Researcher: The target is a bacterial DUF1902 domain-containing protein.

Target sequence: MSAMQKPLLIRVEWDEEAAVWSADSDDIPGLATEASTVDDLTDKLKQMIPELLVLNGIHLAGDIAYEILIRRFDSISAHAA

Starting nanobody, numbered sequentially along the chain: QVQLVESGGGLVQAGASLRLSCAASGSISSPIILSVGWYRQAPGKQRELVAAINNADRSTNYADSVKGRFTISRDRAKNMVYLQMNSLKPEDTAVYYCNFKLFRSGEPYDSWGQGTQVTVSS

Co-folded model of the target and the binder:
Amino acid sequence: MSAMQKPLLIRVEWDEEAAVWSADSDDIPGLATEASTVDDLTDKLKQMIPELLVLNGIHLAGDIAYEILIRRFDSISAHAA
Amino acid sequence: QVQLVESGGGLVQAGASLRLSCAASGSISSPIILSVGWYRQAPGKQRELVAAINNADRSTNYADSVKGRFTISRDRAKNMVYLQMNSLKPEDTAVYYCNFKLFRSGEPYDSWGQGTQVTVSS
């Protein structure tokens, strides 16, 4: 049995200028995609990850494990509404 | 199915500017986008690349004849691709086509718009 595969890491950040959630990964060459909501983005990633692995000639045994790390910085006013 | 619709073409005098727009719709969230770009075809000539953006690294590629005058850009939230055309010359007269190079189900393929006419008079 081969060693247990580490999950592919996908970074998701809010792109303030483009007003989208943006996804990329050092583990998945060519992953560069976006969506207006995190839910839509994660649904999109499920479809895209297998296709991107095929595109890159990457073959992984068994199920594809991946981890999504989502980051957003924001602030809120302390003033009364 | 990715559908592409171009707009912004027209008749202008040499030296003028135009901005072409390409609206992408349909199932654009499903296929892998490899590149987005603009091609053009003048009467009696072959379709040629004008400008393209590589999706993964966002690098741009321009035909030598348009470098410094044309700028490709993309609004990912609105699924729009633009071509800003400055200092237009009669040689730029052509039908301009939006193009997405896509990958789905293990196969690359192209999607094309219907084209928008740009005519530059001297």

Modeller: The structures and outcomes here all come from computed predictions, not from measurements.

Researcher: Can N55I be regarded as beneficial for engaging the target?

Modeller: Yes, it is predicted to be beneficial, and this mutant becomes the parent sequence. In the binder's CDR2 loop, Asn55 hydrogen-bonds to the backbone of target Ala32, whereas the nonpolar Ile55 only grazes that residue. Elsewhere, binder Arg76 gains a hydrogen bond to target Ser22. The binder may settle a little differently, but the local contacts don't explain the gain.

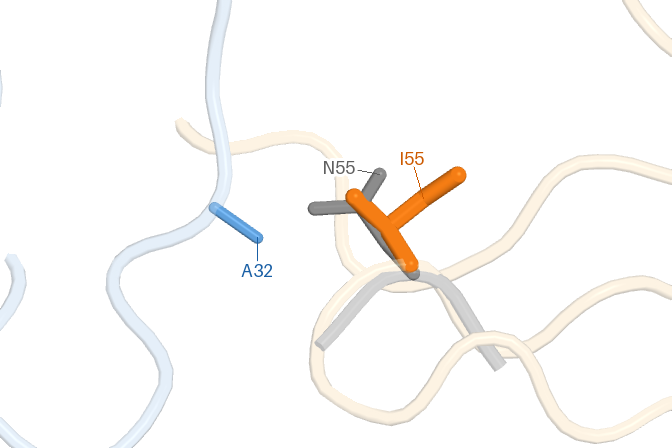
N55I is shown with the old side chain in gray, the new one in orange and target Ala32 in blue. In every panel, a dashed line is a polar contact in that particular model; the discussion ignores those that don't recur across predictions.

Researcher: Would I32E+F103W hurt the binder's grip?

Modeller: Yes, it would greatly weaken predicted binding. In the parent sequence, Ile32 in CDR1 rests against target Met48, Glu51 and Leu52, and Phe103 in CDR3 against target Glu51 and Leu55. The mutant cannot be placed reliably on the target. A carboxylate among greasy side chains and beside Glu51 is plausibly costly, as is a bulkier ring, but neither edit is isolated here.

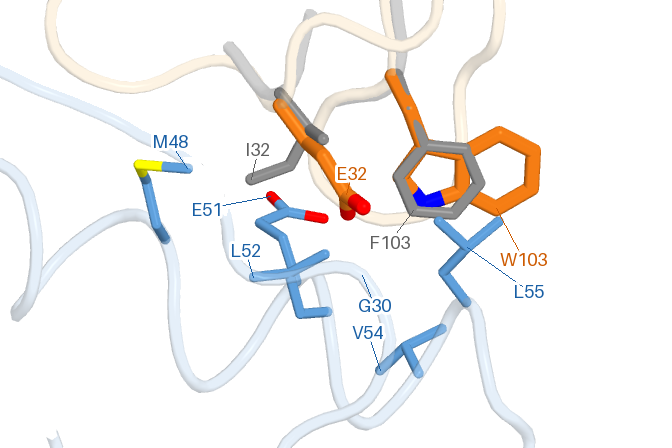
I32E+F103W is laid onto the parent's pose, with target Met48, Glu51, Leu52 and Leu55 among the residues drawn.

Researcher: What is your best estimate: does R104H strengthen, weaken or preserve binding?

Modeller: It preserves binding, by this prediction, and the parent sequence stays. Arginine and histidine at this CDR3 position both just brush target Glu51. The bond from binder Arg76 to target Ser22 disappears at no evident cost, which suggests it contributes little.

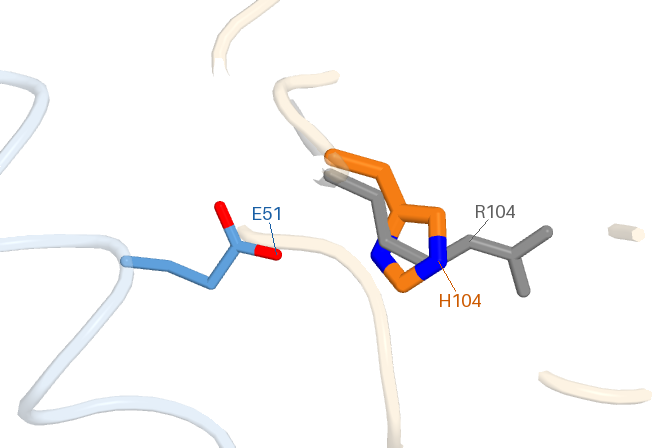
R104H is shown beside target Glu51.

Researcher: Is S105N predicted to improve on the parent sequence?

Modeller: No, it is roughly equal and isn't kept. Binder residue 105 hydrogen-bonds to target Glu51 through its backbone, which asparagine supplies just as serine does.

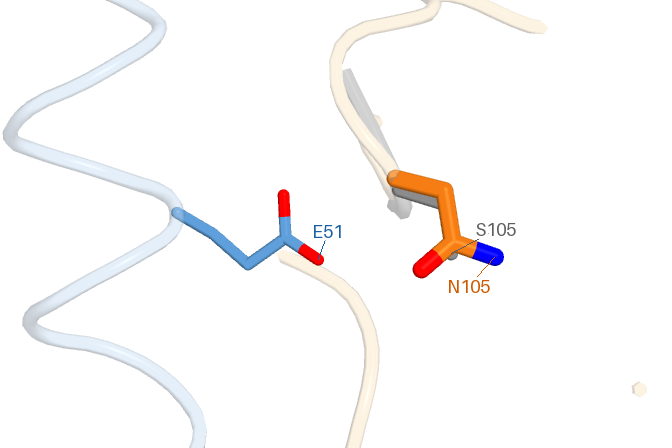
S105N is shown with target Glu51.

Researcher: Does the I32F+A56T mutant bind more tightly?

Modeller: No, predicted binding is far weaker, and no dependable bound arrangement emerges. Binder Ile32 sits against target Met48, Glu51 and Leu52, while Ala56 in CDR2 lies on target Gly30, whose lack of a side chain allows a close approach. Both edits add bulk, so crowding at either site is a reasonable guess.

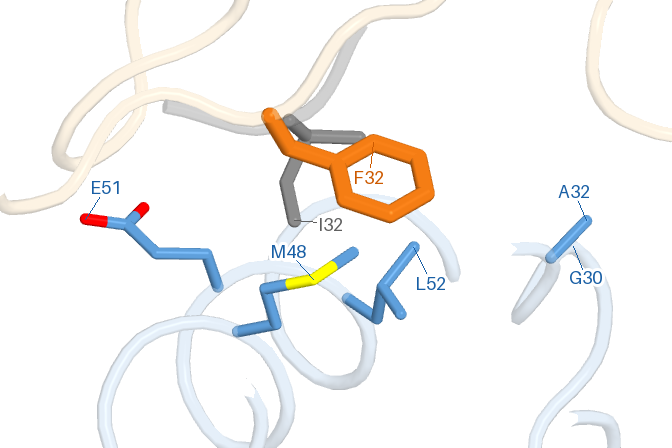
I32F is laid onto the parent's pose near target Gly30, Ala32, Met48, Glu51 and Leu52.

Researcher: Can I55V be counted as beneficial?

Modeller: No, it is predicted to be inconsequential, so the binder keeps Ile55. Valine is one carbon smaller and makes the same glancing contact with target Ala32. Either branched, nonpolar side chain seems to serve.

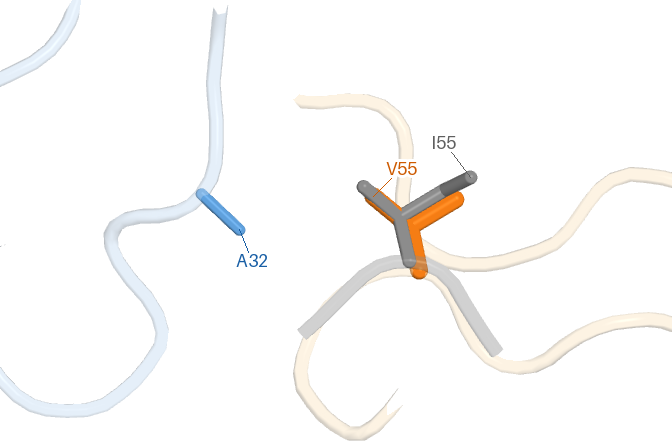
I55V is shown next to target Ala32.

Researcher: Would F103L loosen the binder's hold?

Modeller: Yes, modelled binding falls sharply. Binder Phe103 lies against Glu51 and Leu55 on a helical stretch of the target, and with leucine the binder has no trustworthy placement. Leucine is hydrophobic too, so the site probably needs the reach or flat face of the ring.

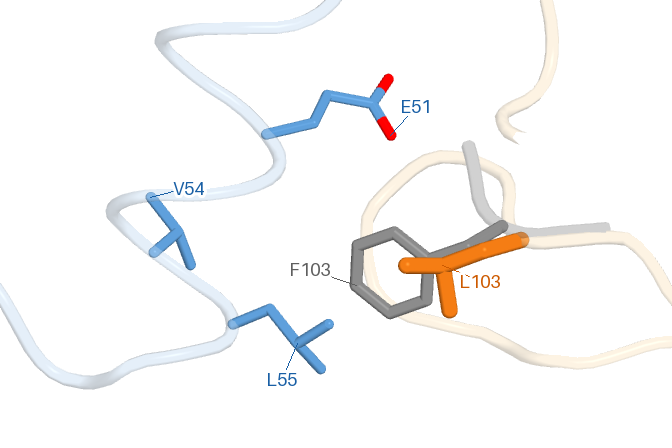
F103L is overlaid on the parent's pose with target Glu51, Val54 and Leu55.

Researcher: Would you estimate that I32V strengthens, weakens or preserves binding?

Modeller: It preserves it, by the computed estimate, and the parent sequence is unchanged. Binder Val32 meets target Met48, Glu51 and Leu52 as isoleucine does, so the extra carbon appears dispensable.

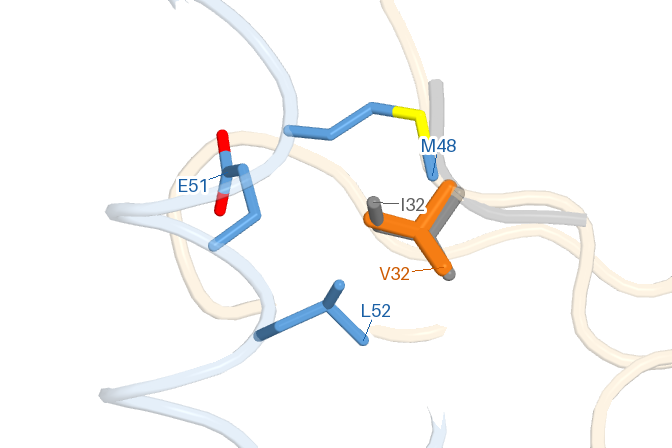
I32V is shown against target Met48, Glu51 and Leu52.

Researcher: Is S30H+R104G predicted to be an improvement?

Modeller: Yes, an improvement, and both edits enter the parent sequence. In CDR1, Ser30 leans on target Lys44. His30 keeps that contact, lies against target Gln47 as well, and hydrogen-bonds to it through the binder's backbone. Binder Gly104, like the arginine, hardly meets target Glu51. The wider CDR1 contact is a tempting explanation, but glycine could also change how CDR3 bends, so the credit belongs to the pair.

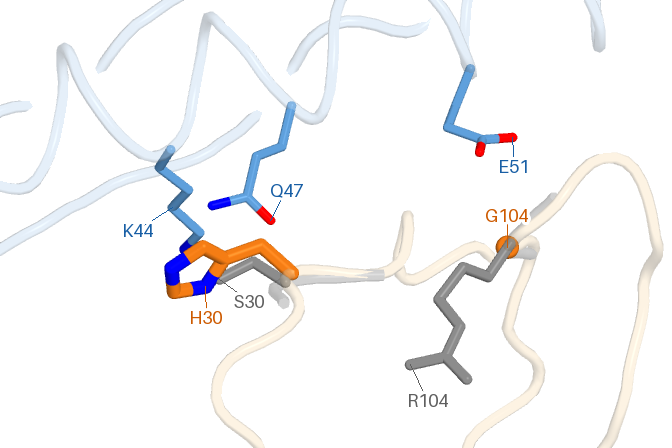
S30H+R104G is shown with target Lys44, Gln47 and Glu51.

Researcher: Does F103W alone bind more tightly than this parent sequence?

Modeller: No, predicted binding is weaker. Binder Phe103 now contacts target Glu51, Val54 and Leu55. Tryptophan retains those partners and adds hydrogen bonds to Glu51 and its backbone, so the contacts don't account for the loss. Perhaps the larger ring fits less comfortably, or the new bonds merely replace bonds to water.

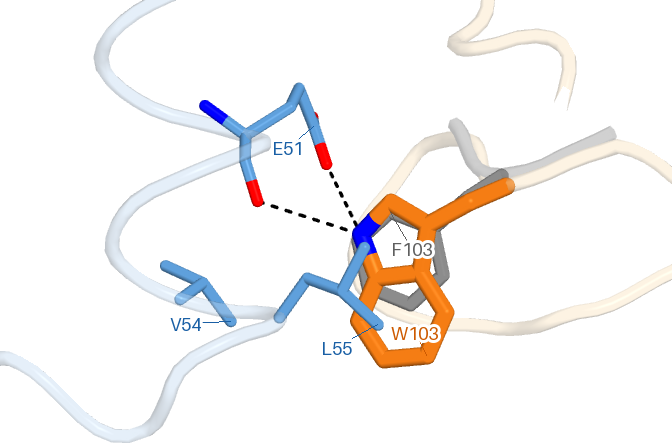
F103W is shown against target Glu51, Val54 and Leu55.

Researcher: Can A56G+F103L be regarded as beneficial?

Modeller: No, it is predicted to be highly detrimental, leaving the binder without a convincing docked position. Glycine removes the methyl group at the contact with target Gly30, and leucine replaces the ring against target Glu51, Val54 and Leu55. F103L alone does similar damage in an earlier parent sequence, so it may suffice here, and the effect of A56G is unknown.

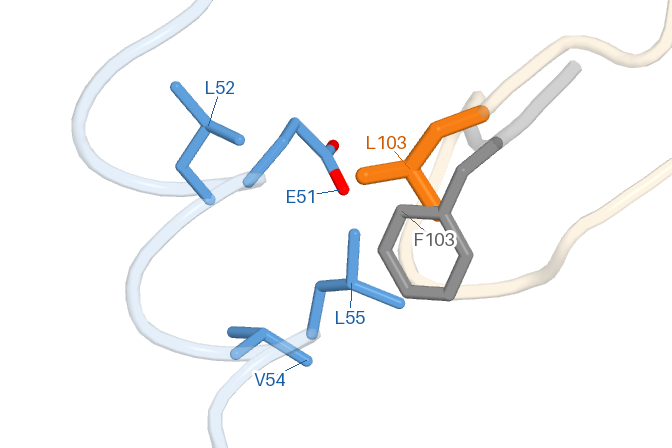
F103L is laid onto the parent's pose beside target Glu51, Leu52, Val54 and Leu55.

Researcher: Would S29I+S105M hurt the grip?

Modeller: No, binding is expected to hold steady, and neither edit is carried forward. Residue 29 in CDR1 only skims target Gln47, as serine or isoleucine. Binder Met105 keeps the backbone hydrogen bond to target Glu51, again suggesting that this side chain matters little.

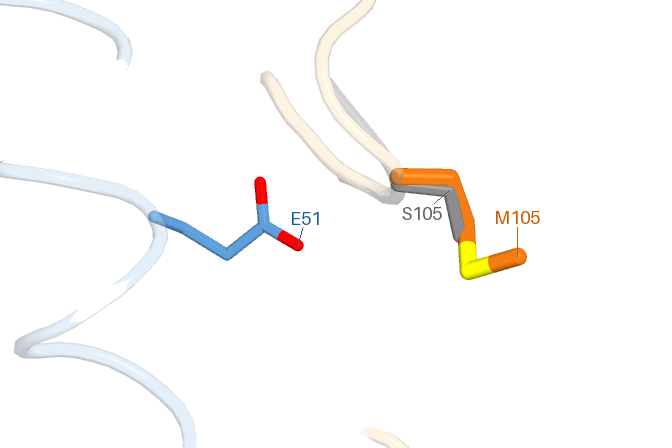
S105M is shown near target Glu51.

Researcher: What is your estimate for S29I+E107R: stronger, weaker or preserved binding?

Modeller: Preserved, by this prediction, so the parent sequence stands. Binder Ile29 again makes only marginal contact with target Gln47. Residue 107 in CDR3 has no consistent partner on the target with either charge, which may be why the reversal makes so little difference.

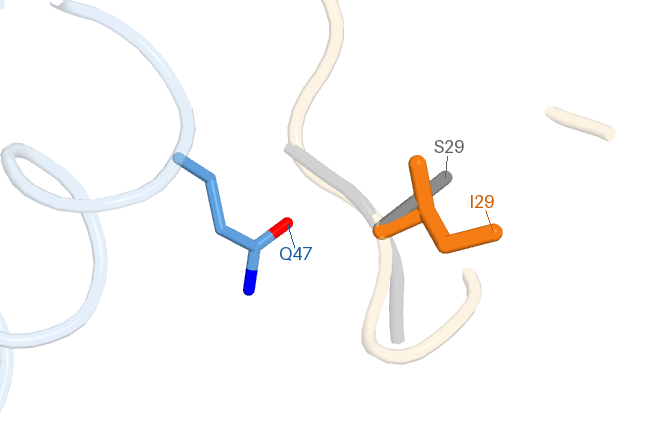
S29I is shown near target Gln47.

Researcher: Is I32R+G104Y predicted to improve on the parent sequence?

Modeller: No, it is a large step backward, with no reliable bound structure. Arginine might seem a partner for target Glu51, but it puts a long, charged side chain where binder Ile32 also meets target Met48 and Leu52. Tyrosine adds bulk where binder Gly104 scarcely reaches Glu51. Either could be responsible, though every mutant with a charged or larger residue 32 fares badly, each alongside another edit.

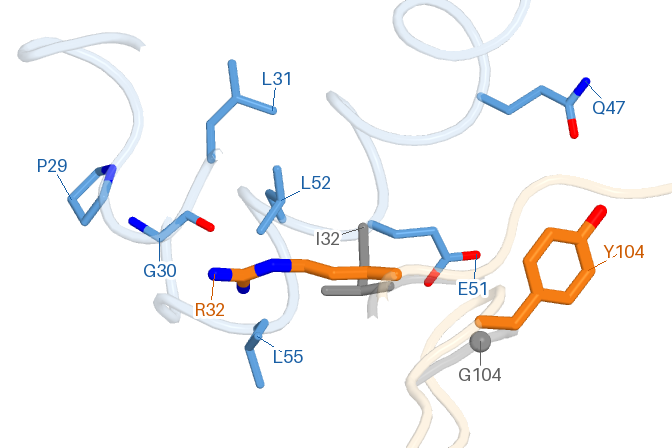
I32R+G104Y is overlaid on the parent's pose, with target Gly30, Gln47, Glu51, Leu52 and Leu55 among the residues drawn.

Researcher: Does the I32V+N54D mutant bind more tightly?

Modeller: Yes, it is predicted to bind more tightly, and it becomes the parent sequence. Binder Val32 stays against target Met48 and Leu52 but gives up the packing on Glu51. Residue 54 in CDR2 has no stable target contact as asparagine or aspartate. I32V alone is neutral in an earlier parent sequence, which hints at a role for Asp54 or for the combination, but the contacts leave the gain unexplained.

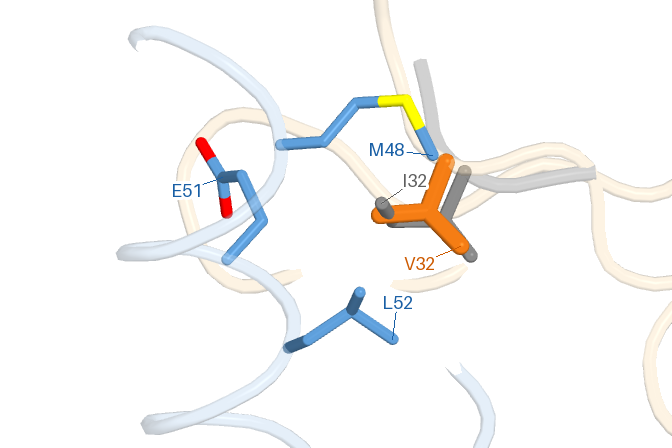
I32V is shown with target Met48, Glu51 and Leu52.

Researcher: Can F103M be considered beneficial?

Modeller: No, it is predicted to be severely detrimental. Binder Phe103 spans target Glu51, Val54 and Leu55, while methionine holds on to Leu55 alone. A flexible chain apparently cannot cover this surface as the rigid ring does.

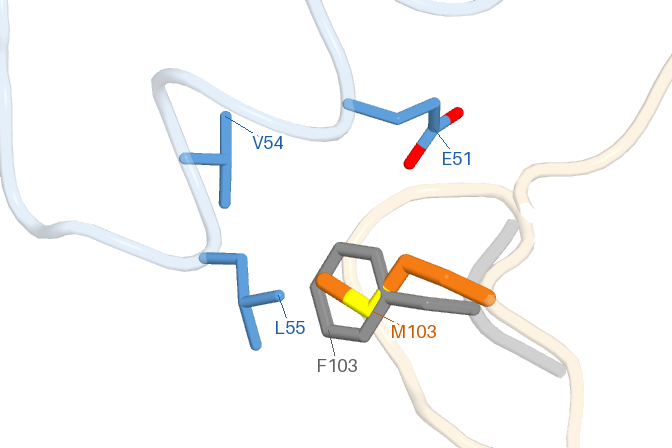
F103M is shown beside target Glu51, Val54 and Leu55.

Researcher: Which design is best overall?

Modeller: The one carrying S30H+I32V+N54D+N55I+R104G. Its predicted binding is far better than the starting nanobody's, and its interface is modelled with confidence.

Final sequence: QVQLVESGGGLVQAGASLRLSCAASGSISHPVILSVGWYRQAPGKQRELVAAIDIADRSTNYADSVKGRFTISRDRAKNMVYLQMNSLKPEDTAVYYCNFKLFGSGEPYDSWGQGTQVTVSS

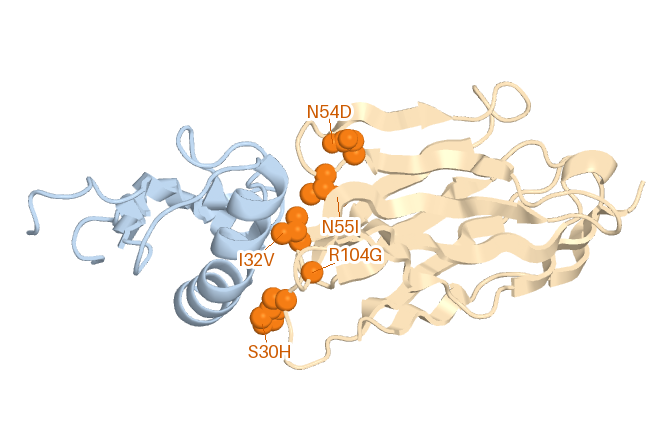
The whole final complex has the target in pale blue and the binder in pale orange, with side chains that differ from the start as orange spheres.

Researcher: What does this target want from a binder?

Modeller: The predictions favor closely sized hydrophobic side chains against the target's helical surface. Binder position 103 prefers phenylalanine over target Glu51, Val54 and Leu55: tryptophan is worse, and leucine and methionine are far worse. Binder position 32 suits valine or isoleucine against target Met48 and Leu52. Charge or extra bulk there looks best avoided, though that evidence comes from paired edits, as does the case for keeping binder Ala56 against target Gly30.

Around that core, the favored design sets His30 against target Lys44 and Gln47. The backbones of binder Ile28 and His30 bond to target Gln47, and those of binder Ser105 and Gly106 to target Glu51. In the binder's framework, Arg74 forms a salt bridge with target Glu34, and Arg76 with target Asp15 and Glu34, so positive charge looks worth keeping there, although no mutant tests it.

The predictions also favor isoleucine or valine over asparagine at binder position 55, while His30, Asp54 and Gly104 are supported only as members of pairs. The edits tried at binder positions 29, 105 and 107, where side chains engage the target little, make essentially no difference.